Interviewer: The target is the YgiT-type zinc finger protein from Enterobacteriaceae: MKSVTKPCPICGEDALSFNQTNQLVNIKVKPPTIREVPSVVYVCDTHGWFSLSEQINRLVTSNDDPAAKQKLAVIVKERYVPEQDQPLALKPIESLA

The starting minibinder is: EELLSKKIYRYKRDGIDTTVTIERIRDDDGEYYKVTYEYEDENGEEWRLISPFPKNFALLLFN

Modelled complex:
Amino acid sequence: MKSVTKPCPICGEDALSFNQTNQLVNIKVKPPTIREVPSVVYVCDTHGWFSLSEQINRLVTSNDDPAAKQKLAVIVKERYVPEQDQPLALKPIESLA
Amino acid sequence: EELLSKKIYRYKRDGIDTTVTIERIRDDDGEYYKVTYEYEDENGEEWRLISPFPKNFALLLFN
Repeated sequence: MKSVTKPCPICGEDALSFNQTNQLVNIKVKPPTIREVPSVVYVCDTHGWFSLSEQINRLVTSNDDPAAKQKLAVIVKERYVPEQDQPLALKPIESLA
Repeated sequence: EELLSKKIYRYKRDGIDTTVTIERIRDDDGEYYKVTYEYEDENGEEWRLISPFPKNFALLLFN
């Protein structure tokens, strides 16, 4: 798994980024269901760590959609974990609603 | 495969009680971190979101 430098989709500043496949496992059903979610992780000095589904990443990086970027900025700010509680505060984001 | 360390954090994320488990693991390819988020969604279903991270990213957060 290799990281690259990409513009942060919120502010446009250089961020570290890498691809991963997240697993969403519903353990209440029998047998448990697993949904794999291809995702892009960003590490932004200003906005911290967050993970976008590939679909959401396309919306916020392609077509230059300011409404999608604004929704993402609000969600990331609301989900911010303070530094004293943050050894690894990944924010998985799979919906802008 | 060898578990090197495990830390558990509990906090609210979007108003939902969330448990985050961070495991440092050594396997045949080296070391990595597995971050597991466990929470109950708005429909009452329990979910586990598993996110692997390369160790070079963890070094940015843990020094």

Designer: Every structure and binding effect here is a computed prediction, presumably a reasonable guess, but not a measurement.

Interviewer: The first candidate has I to T at position 50 and P to F at position 54. Binder I50 pairs backbones with target Q23, and P54, in a loop, rests on target M1 and F18. Which way, if any, would binding move?

Designer: Far downward, by prediction, so the starting design remains the incumbent. No reliable bound arrangement emerges. Losing proline's rigidity may unsettle the loop, but either replacement could be responsible.

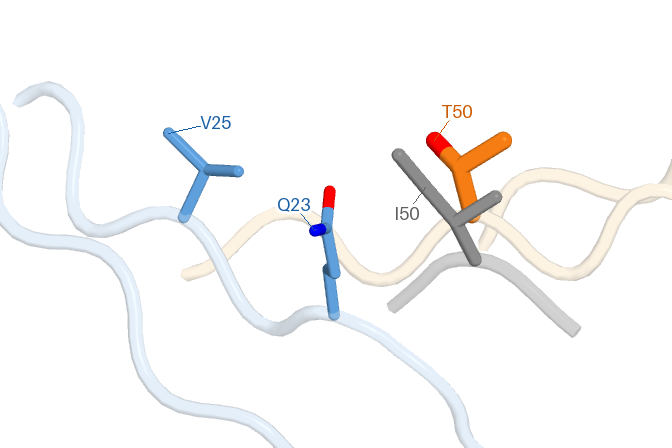
I to T at position 50 near target Q23 and V25, with the old side chain gray, the new orange and target residues blue. In every panel, a dashed line is a polar contact in that particular model; the text counts only contacts that most of the models share.

Interviewer: Take E to D at position 40 and L to T at position 49. Binder E40 forms a salt bridge with target K28, while L49 touches target N22, L24 and P92. Does this candidate hold on as well?

Designer: No, it is predicted to hold less well, and its placement is uncertain. Threonine may be too short to cover leucine's patch, though its effect isn't isolated.

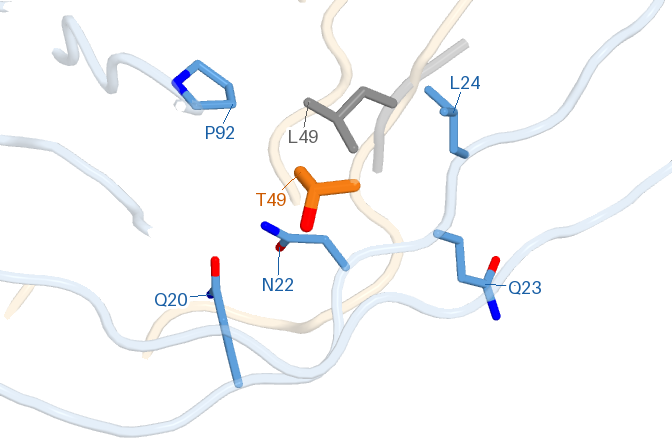
L to T at position 49, overlaid on the earlier pose, near target N22, L24 and P92.

Interviewer: What affinity change is expected from E to T at position 40 and E to N at position 46? Both glutamates contact target K28, and E46 also pairs backbones with target I27.

Designer: None to speak of, so the incumbent stays. The salt bridge and that backbone bond disappear, but N46 still touches target I27 and K28, and binder I22 reaches target P87. The salt bridge looks dispensable.

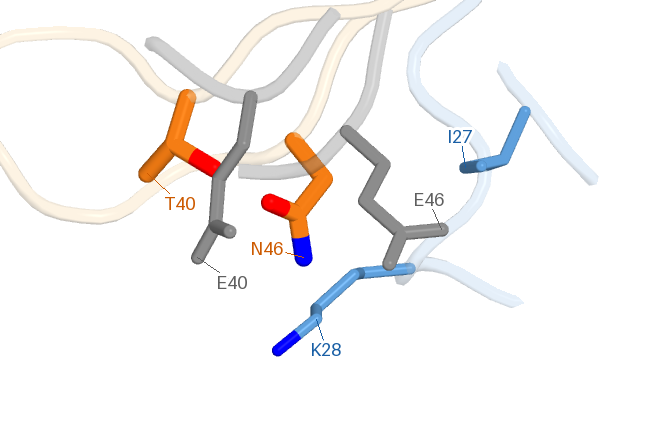
E to N at position 46 and E to T at position 40, beside target I27 and K28.

Interviewer: Consider Y to F at position 37 and F to S at position 53. Both old rings touch target L90, and F53 also meets target F18 and W49. Should this bind worse than the incumbent?

Designer: Yes, far worse in the prediction, with no dependable pose. Small, polar serine probably cannot fill that hydrophobic patch, although the hydroxyl lost at 37 may also matter.

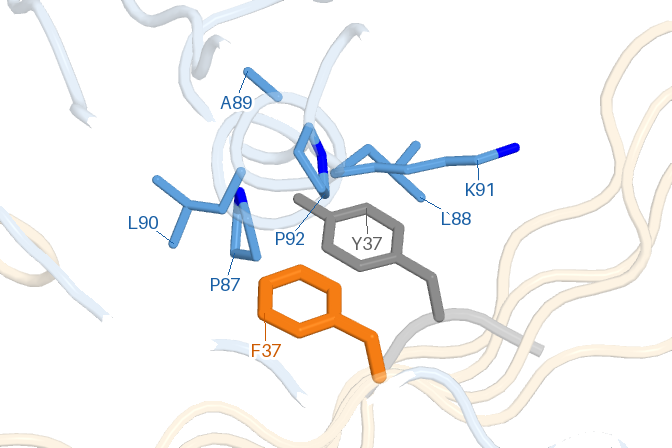
Y to F at position 37, beside target P87 through P92.

Interviewer: Where would binding go with Y to G at position 39 and R to I at position 48? Binder Y39 grazes target L24, and R48 pairs backbones with target V25.

Designer: Downward, as modelled, and the complex is too uncertain to read contacts from. Glycine generally destabilizes strands, so it may loosen the binder's third strand.

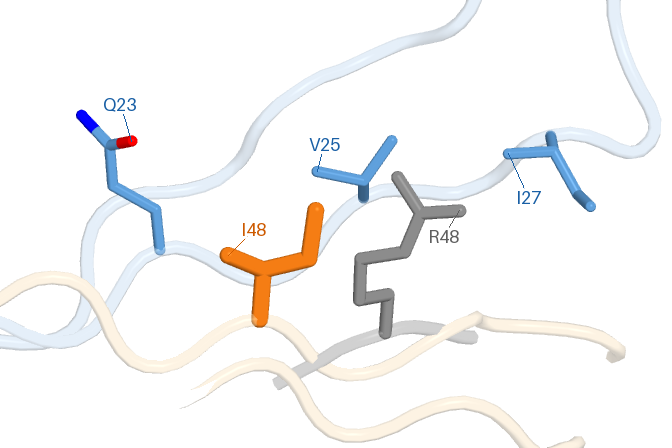
R to I at position 48, near target Q23, V25 and I27.

Interviewer: Next come S to G at position 51 and F to W at position 57. Binder S51 hydrogen-bonds to target N22, and F57, on the helix, lies against target S3, L16, F18, V43 and W49. Is the hold as good?

Designer: No, the predicted hold is weaker, without a trustworthy pose. Tryptophan may crowd the patch, while glycine gives up serine's hydroxyl and adds flexibility.

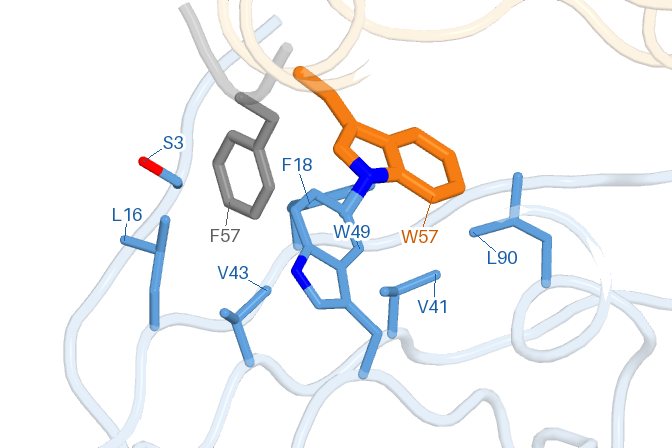
F to W at position 57, near target L16, F18 and W49.

Interviewer: What is expected of affinity with E to D at position 45 and F to Y at position 53? Binder E45 hydrogen-bonds to target N26, and F53 sits against target F18, W49 and L90.

Designer: An increase, making this the incumbent. D45 rests on target N26, Y53 keeps target F18 and L90, and binder R13 gains a hydrogen bond to the backbone of target R79. Tyrosine preserves the ring that serine lacks, which probably suits the patch, but neither replacement can take sole credit.

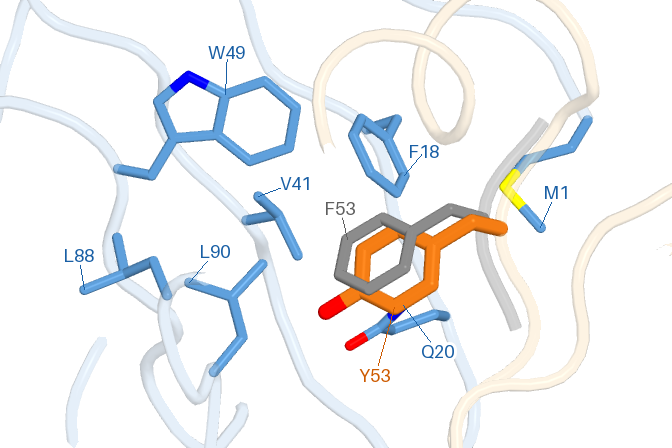
F to Y at position 53, near target F18, W49 and L90.

Interviewer: Now F to M at position 57 alone, where the ring touches target S3, L16, F18 and W49. Should binding be worse?

Designer: No, it is predicted to be better, and M57 is carried forward. It touches only target F18, but binder L61 gains target F18, binder F62 gains target L90, and binder Y37 bonds to the backbone of target K91. Some packing elsewhere is lost. Flexible methionine may let the helix settle more comfortably than a rigid ring does.

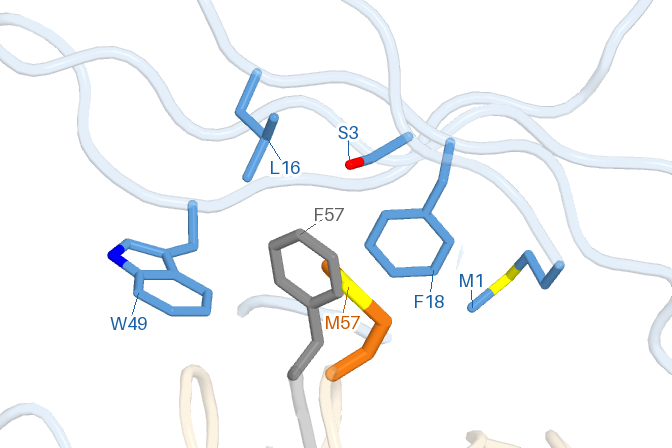
F to M at position 57, near target S3, L16, F18 and W49.

Interviewer: In what direction would Y to R at position 11 and D to E at position 45 move binding? Binder Y11 leans on target L88, and D45 on target N26.

Designer: Predicted binding stays put, as does the incumbent. R11 forms a salt bridge with target D85 and a hydrogen bond with target Q86, while E45 bonds to target N26. Lost contacts with target E78, P87 and L88 may offset those gains.

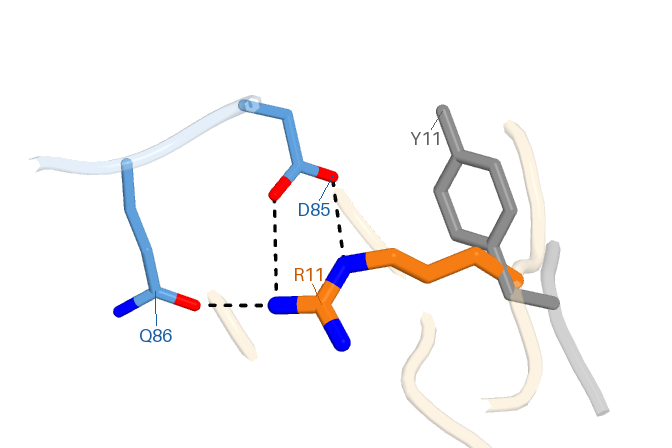
Y to R at position 11, with the old binder overlaid on the new pose, near target D85 and Q86.

Interviewer: Suppose Y to R at position 11 comes with Y to N at position 39. Those tyrosines touch target L88 and K91, respectively. Does the binder hold on as before?

Designer: No, less well, by prediction. R11 lies against target D85, and N39 has no lasting contact. Since R11 is tolerated in the previous candidate, suspicion falls on losing the ring at 39.

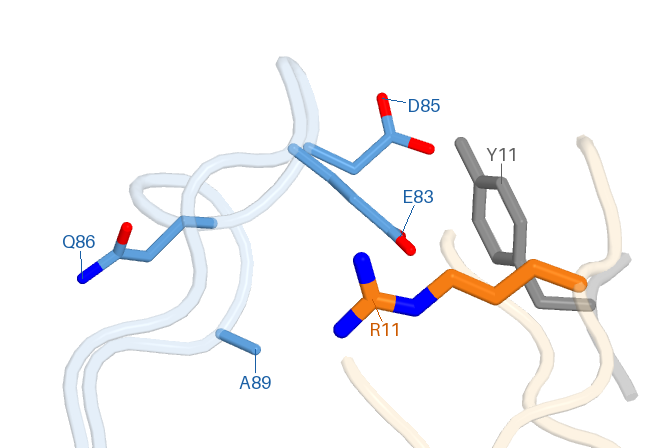
Y to R at position 11, with the old binder overlaid on the new pose, near target E83, D85 and Q86.

Interviewer: How is affinity expected to change with R to K at position 13 and L to K at position 49? Binder R13 bonds to the target backbone at E78 and R79, and L49 covers target N22, L24 and P92.

Designer: Hardly at all, so neither is kept. The binder shifts, with K13 brushing target V81 and K49 still on target N22 and L24. Lysine's long carbon chain may stand in for leucine in a way threonine cannot.

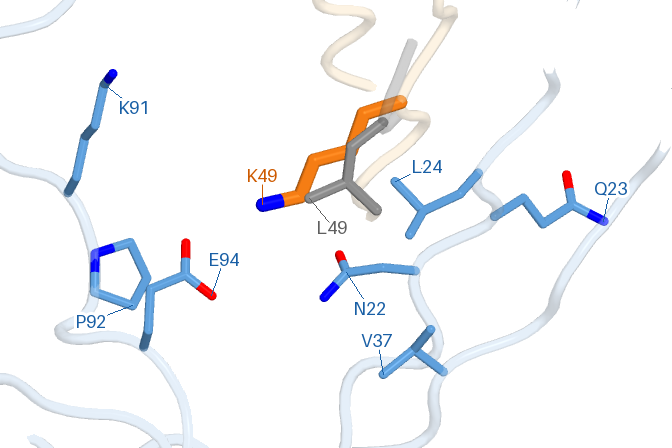
L to K at position 49, near target N22, L24 and P92.

Interviewer: Should Y to H at position 39 with M to L at position 57 bind worse than the incumbent? Binder Y39 contacts target K91, and M57 contacts target F18.

Designer: Yes, the computed binding is far worse. H39 only skims target K91, L57 meets target W49 instead, and binder W47 loses target V25 and N26. A smaller ring at 39 and branching at 57 could each spoil the fit.

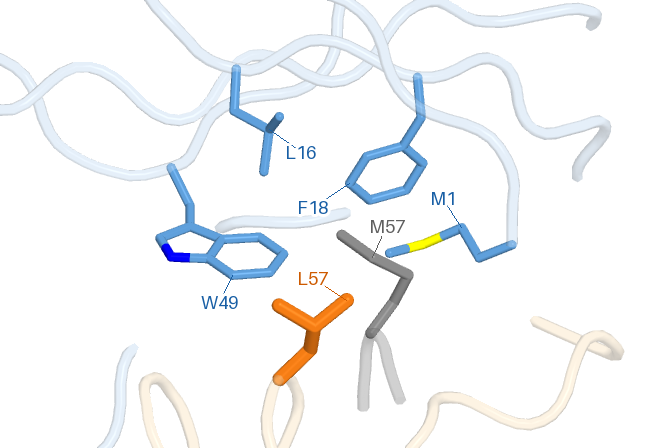
M to L at position 57, near target L16, F18 and W49.

Interviewer: Which way does binding go with Y to Q at position 37 and W to L at position 47? Binder Y37 bonds to the target backbone at P87 and K91, and W47 spans target L24, V25 and N26.

Designer: Upward, in the prediction, and both join the incumbent. Q37 rests on target A89, and L47 on target L24 and N26. Binder L49, P52 and P54 gain packing on target K91, Q20 and F18, respectively, while some other contacts go. Trimming the bulky rings may seat the fourth strand better, though the two effects cannot be separated.

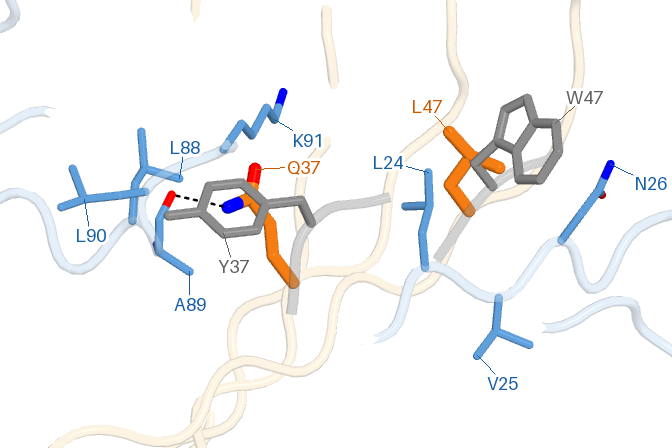
Y to Q at position 37 and W to L at position 47, near target L24, N26, A89 and K91.

Interviewer: With N to Q at position 63, the binder's end residue, which has no stable target contact, is the hold maintained?

Designer: Yes, it is modelled to hold just as well, and the incumbent stands. Q63 finds no steady partner either, which probably explains the indifference.

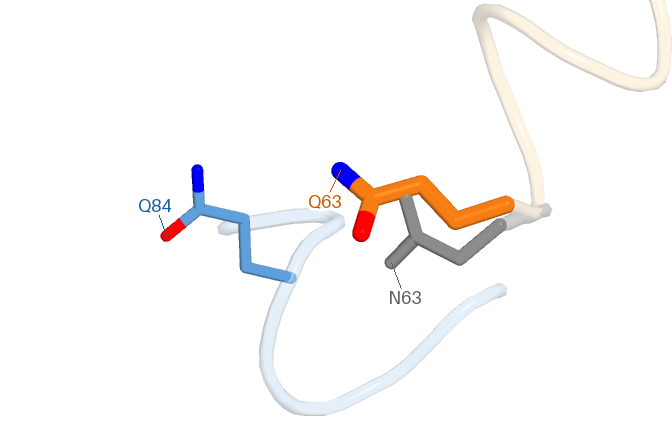
N to Q at position 63, near target Q84.

Interviewer: What is the expected affinity change for S to N at position 51, where serine hydrogen-bonds to target N22?

Designer: A decrease. N51 keeps that bond, but binder L49 loses target N22 and binder M57 loses target S3. The larger amide may nudge its neighbours out of place.

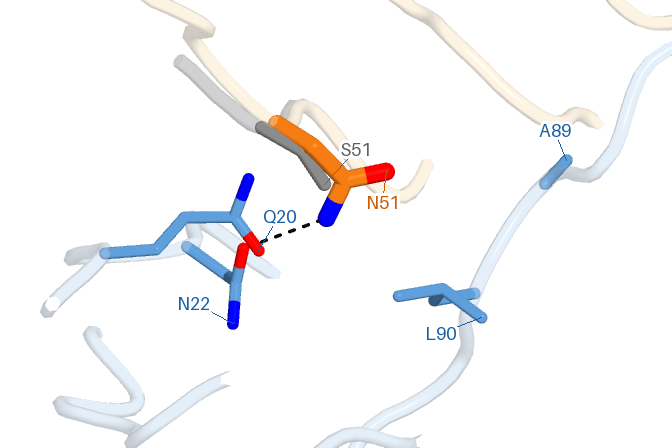
S to N at position 51, near target Q20, N22 and L90.

Interviewer: Take R to V at position 48 and P to Y at position 54. Binder R48 pairs backbones with target V25, and P54 touches target M1 and F18. Should this bind worse?

Designer: Yes, far worse, as predicted. V48 keeps the backbone bond and adds packing on target V25 and I27, but Y54 loses target F18, and contacts with target Q20, Q86 and P87 drop away. Proline may again be needed to shape the loop, though it is never replaced alone.

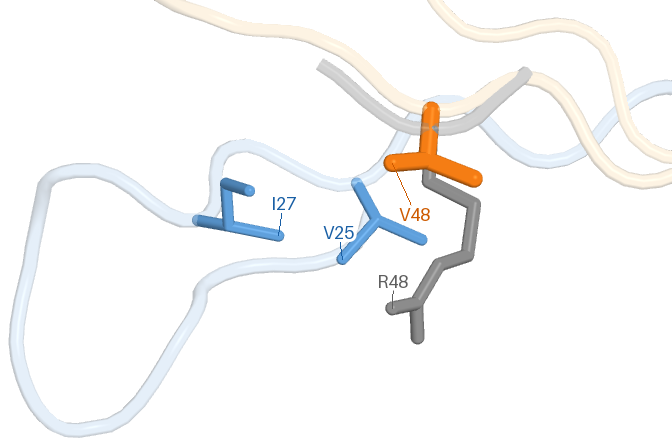
R to V at position 48, beside target V25 and I27.

Interviewer: How would binding move with R to I at position 13 and Y to K at position 39? Binder R13 now rests on target V81, and Y39 on target K91.

Designer: Steeply downward, by prediction. I13 just brushes target Q86, and K39 has no steady partner. Lysine removes the ring and may be repelled by target K91, though isoleucine could share the blame.

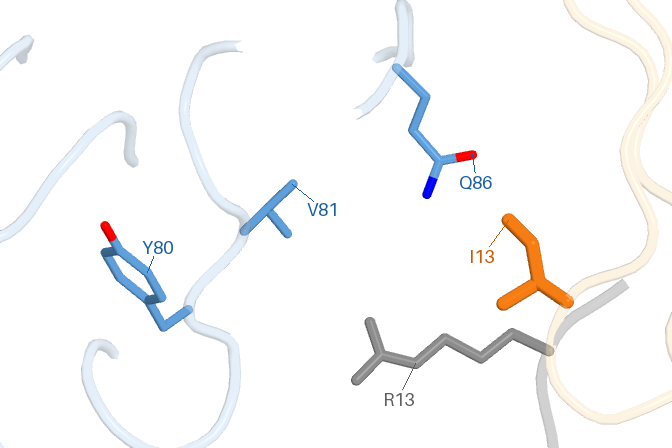
R to I at position 13, near target Y80, V81 and Q86.

Interviewer: Does the binder hold as well with Y to R at position 11 and R to H at position 13? The old residues touch target Q86 and V81, respectively.

Designer: Yes, the predicted hold is about equal, so the incumbent stays. R11 hydrogen-bonds to target Q86 and the backbone of target P87, while H13 grazes target V81 and K91. The new bonds may merely balance the lost packing.

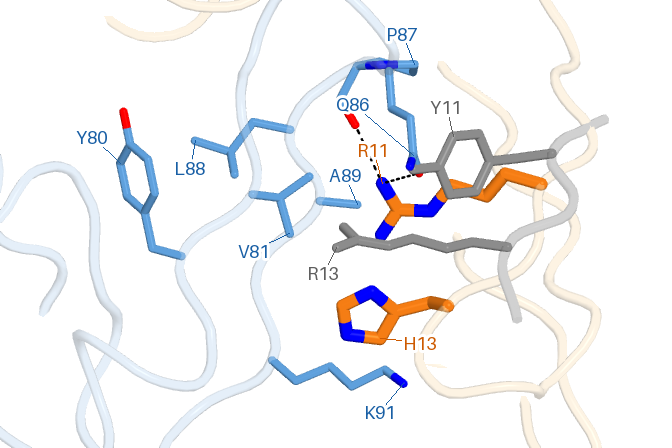
Y to R at position 11 and R to H at position 13, near target V81, Q86, P87 and K91.

Interviewer: What affinity change is expected from E to A at position 46? The glutamate pairs backbones with target I27 and lies against target I27 and K28.

Designer: None of note, and it isn't kept. A46 loses target K28 but retains both interactions with target I27, suggesting that the long acidic side chain adds little.

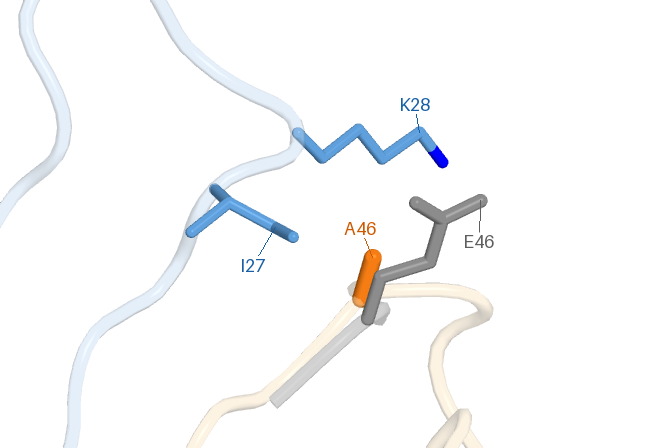
E to A at position 46, beside target I27 and K28.

Interviewer: Which design comes out best overall?

Designer: The one with Y to Q at position 37, E to D at position 45, W to L at position 47, F to Y at position 53 and F to M at position 57. It is predicted to bind far better than the start, with a confidently modelled interface: EELLSKKIYRYKRDGIDTTVTIERIRDDDGEYYKVTQEYEDENGDELRLISPYPKNMALLLFN

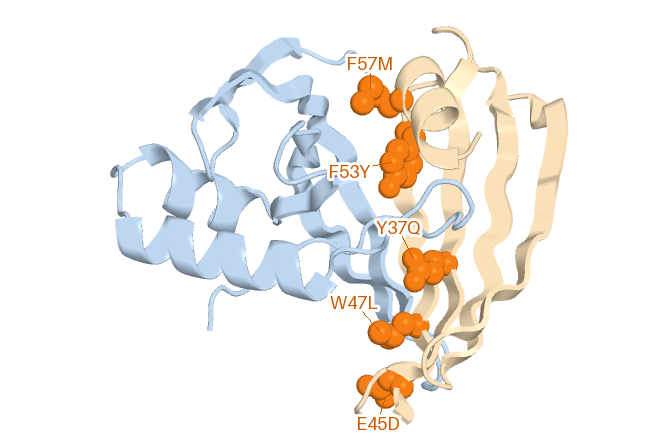
The final complex, with the target pale blue, the binder pale orange and side chains that differ from the start as orange spheres.

Interviewer: What does this target want from a binder?

Designer: The predictions favor a strand whose positions 46, 48 and 50 pair backbones with target I27, V25 and Q23. Along it, they favor leucine at 47 and a leucine-like reach at 49 over target L24, and a small serine at 51 for target N22. The hydrophobic patch around target F18 and W49 suits an aromatic ring at 53, proline at 54 and flexible methionine at 57. The target loop around A89 and K91 suits binder Q37 and Y39.

They disfavor asparagine at 51 and, with the caution that these come from paired replacements, glycine in the strands, short polar residues at 49, 50 or 53, branched residues at 48, aromatics at 54, tryptophan or leucine at 57, and giving up binder Y39. Salt bridges at the edges of the interface bring no clear predicted gain.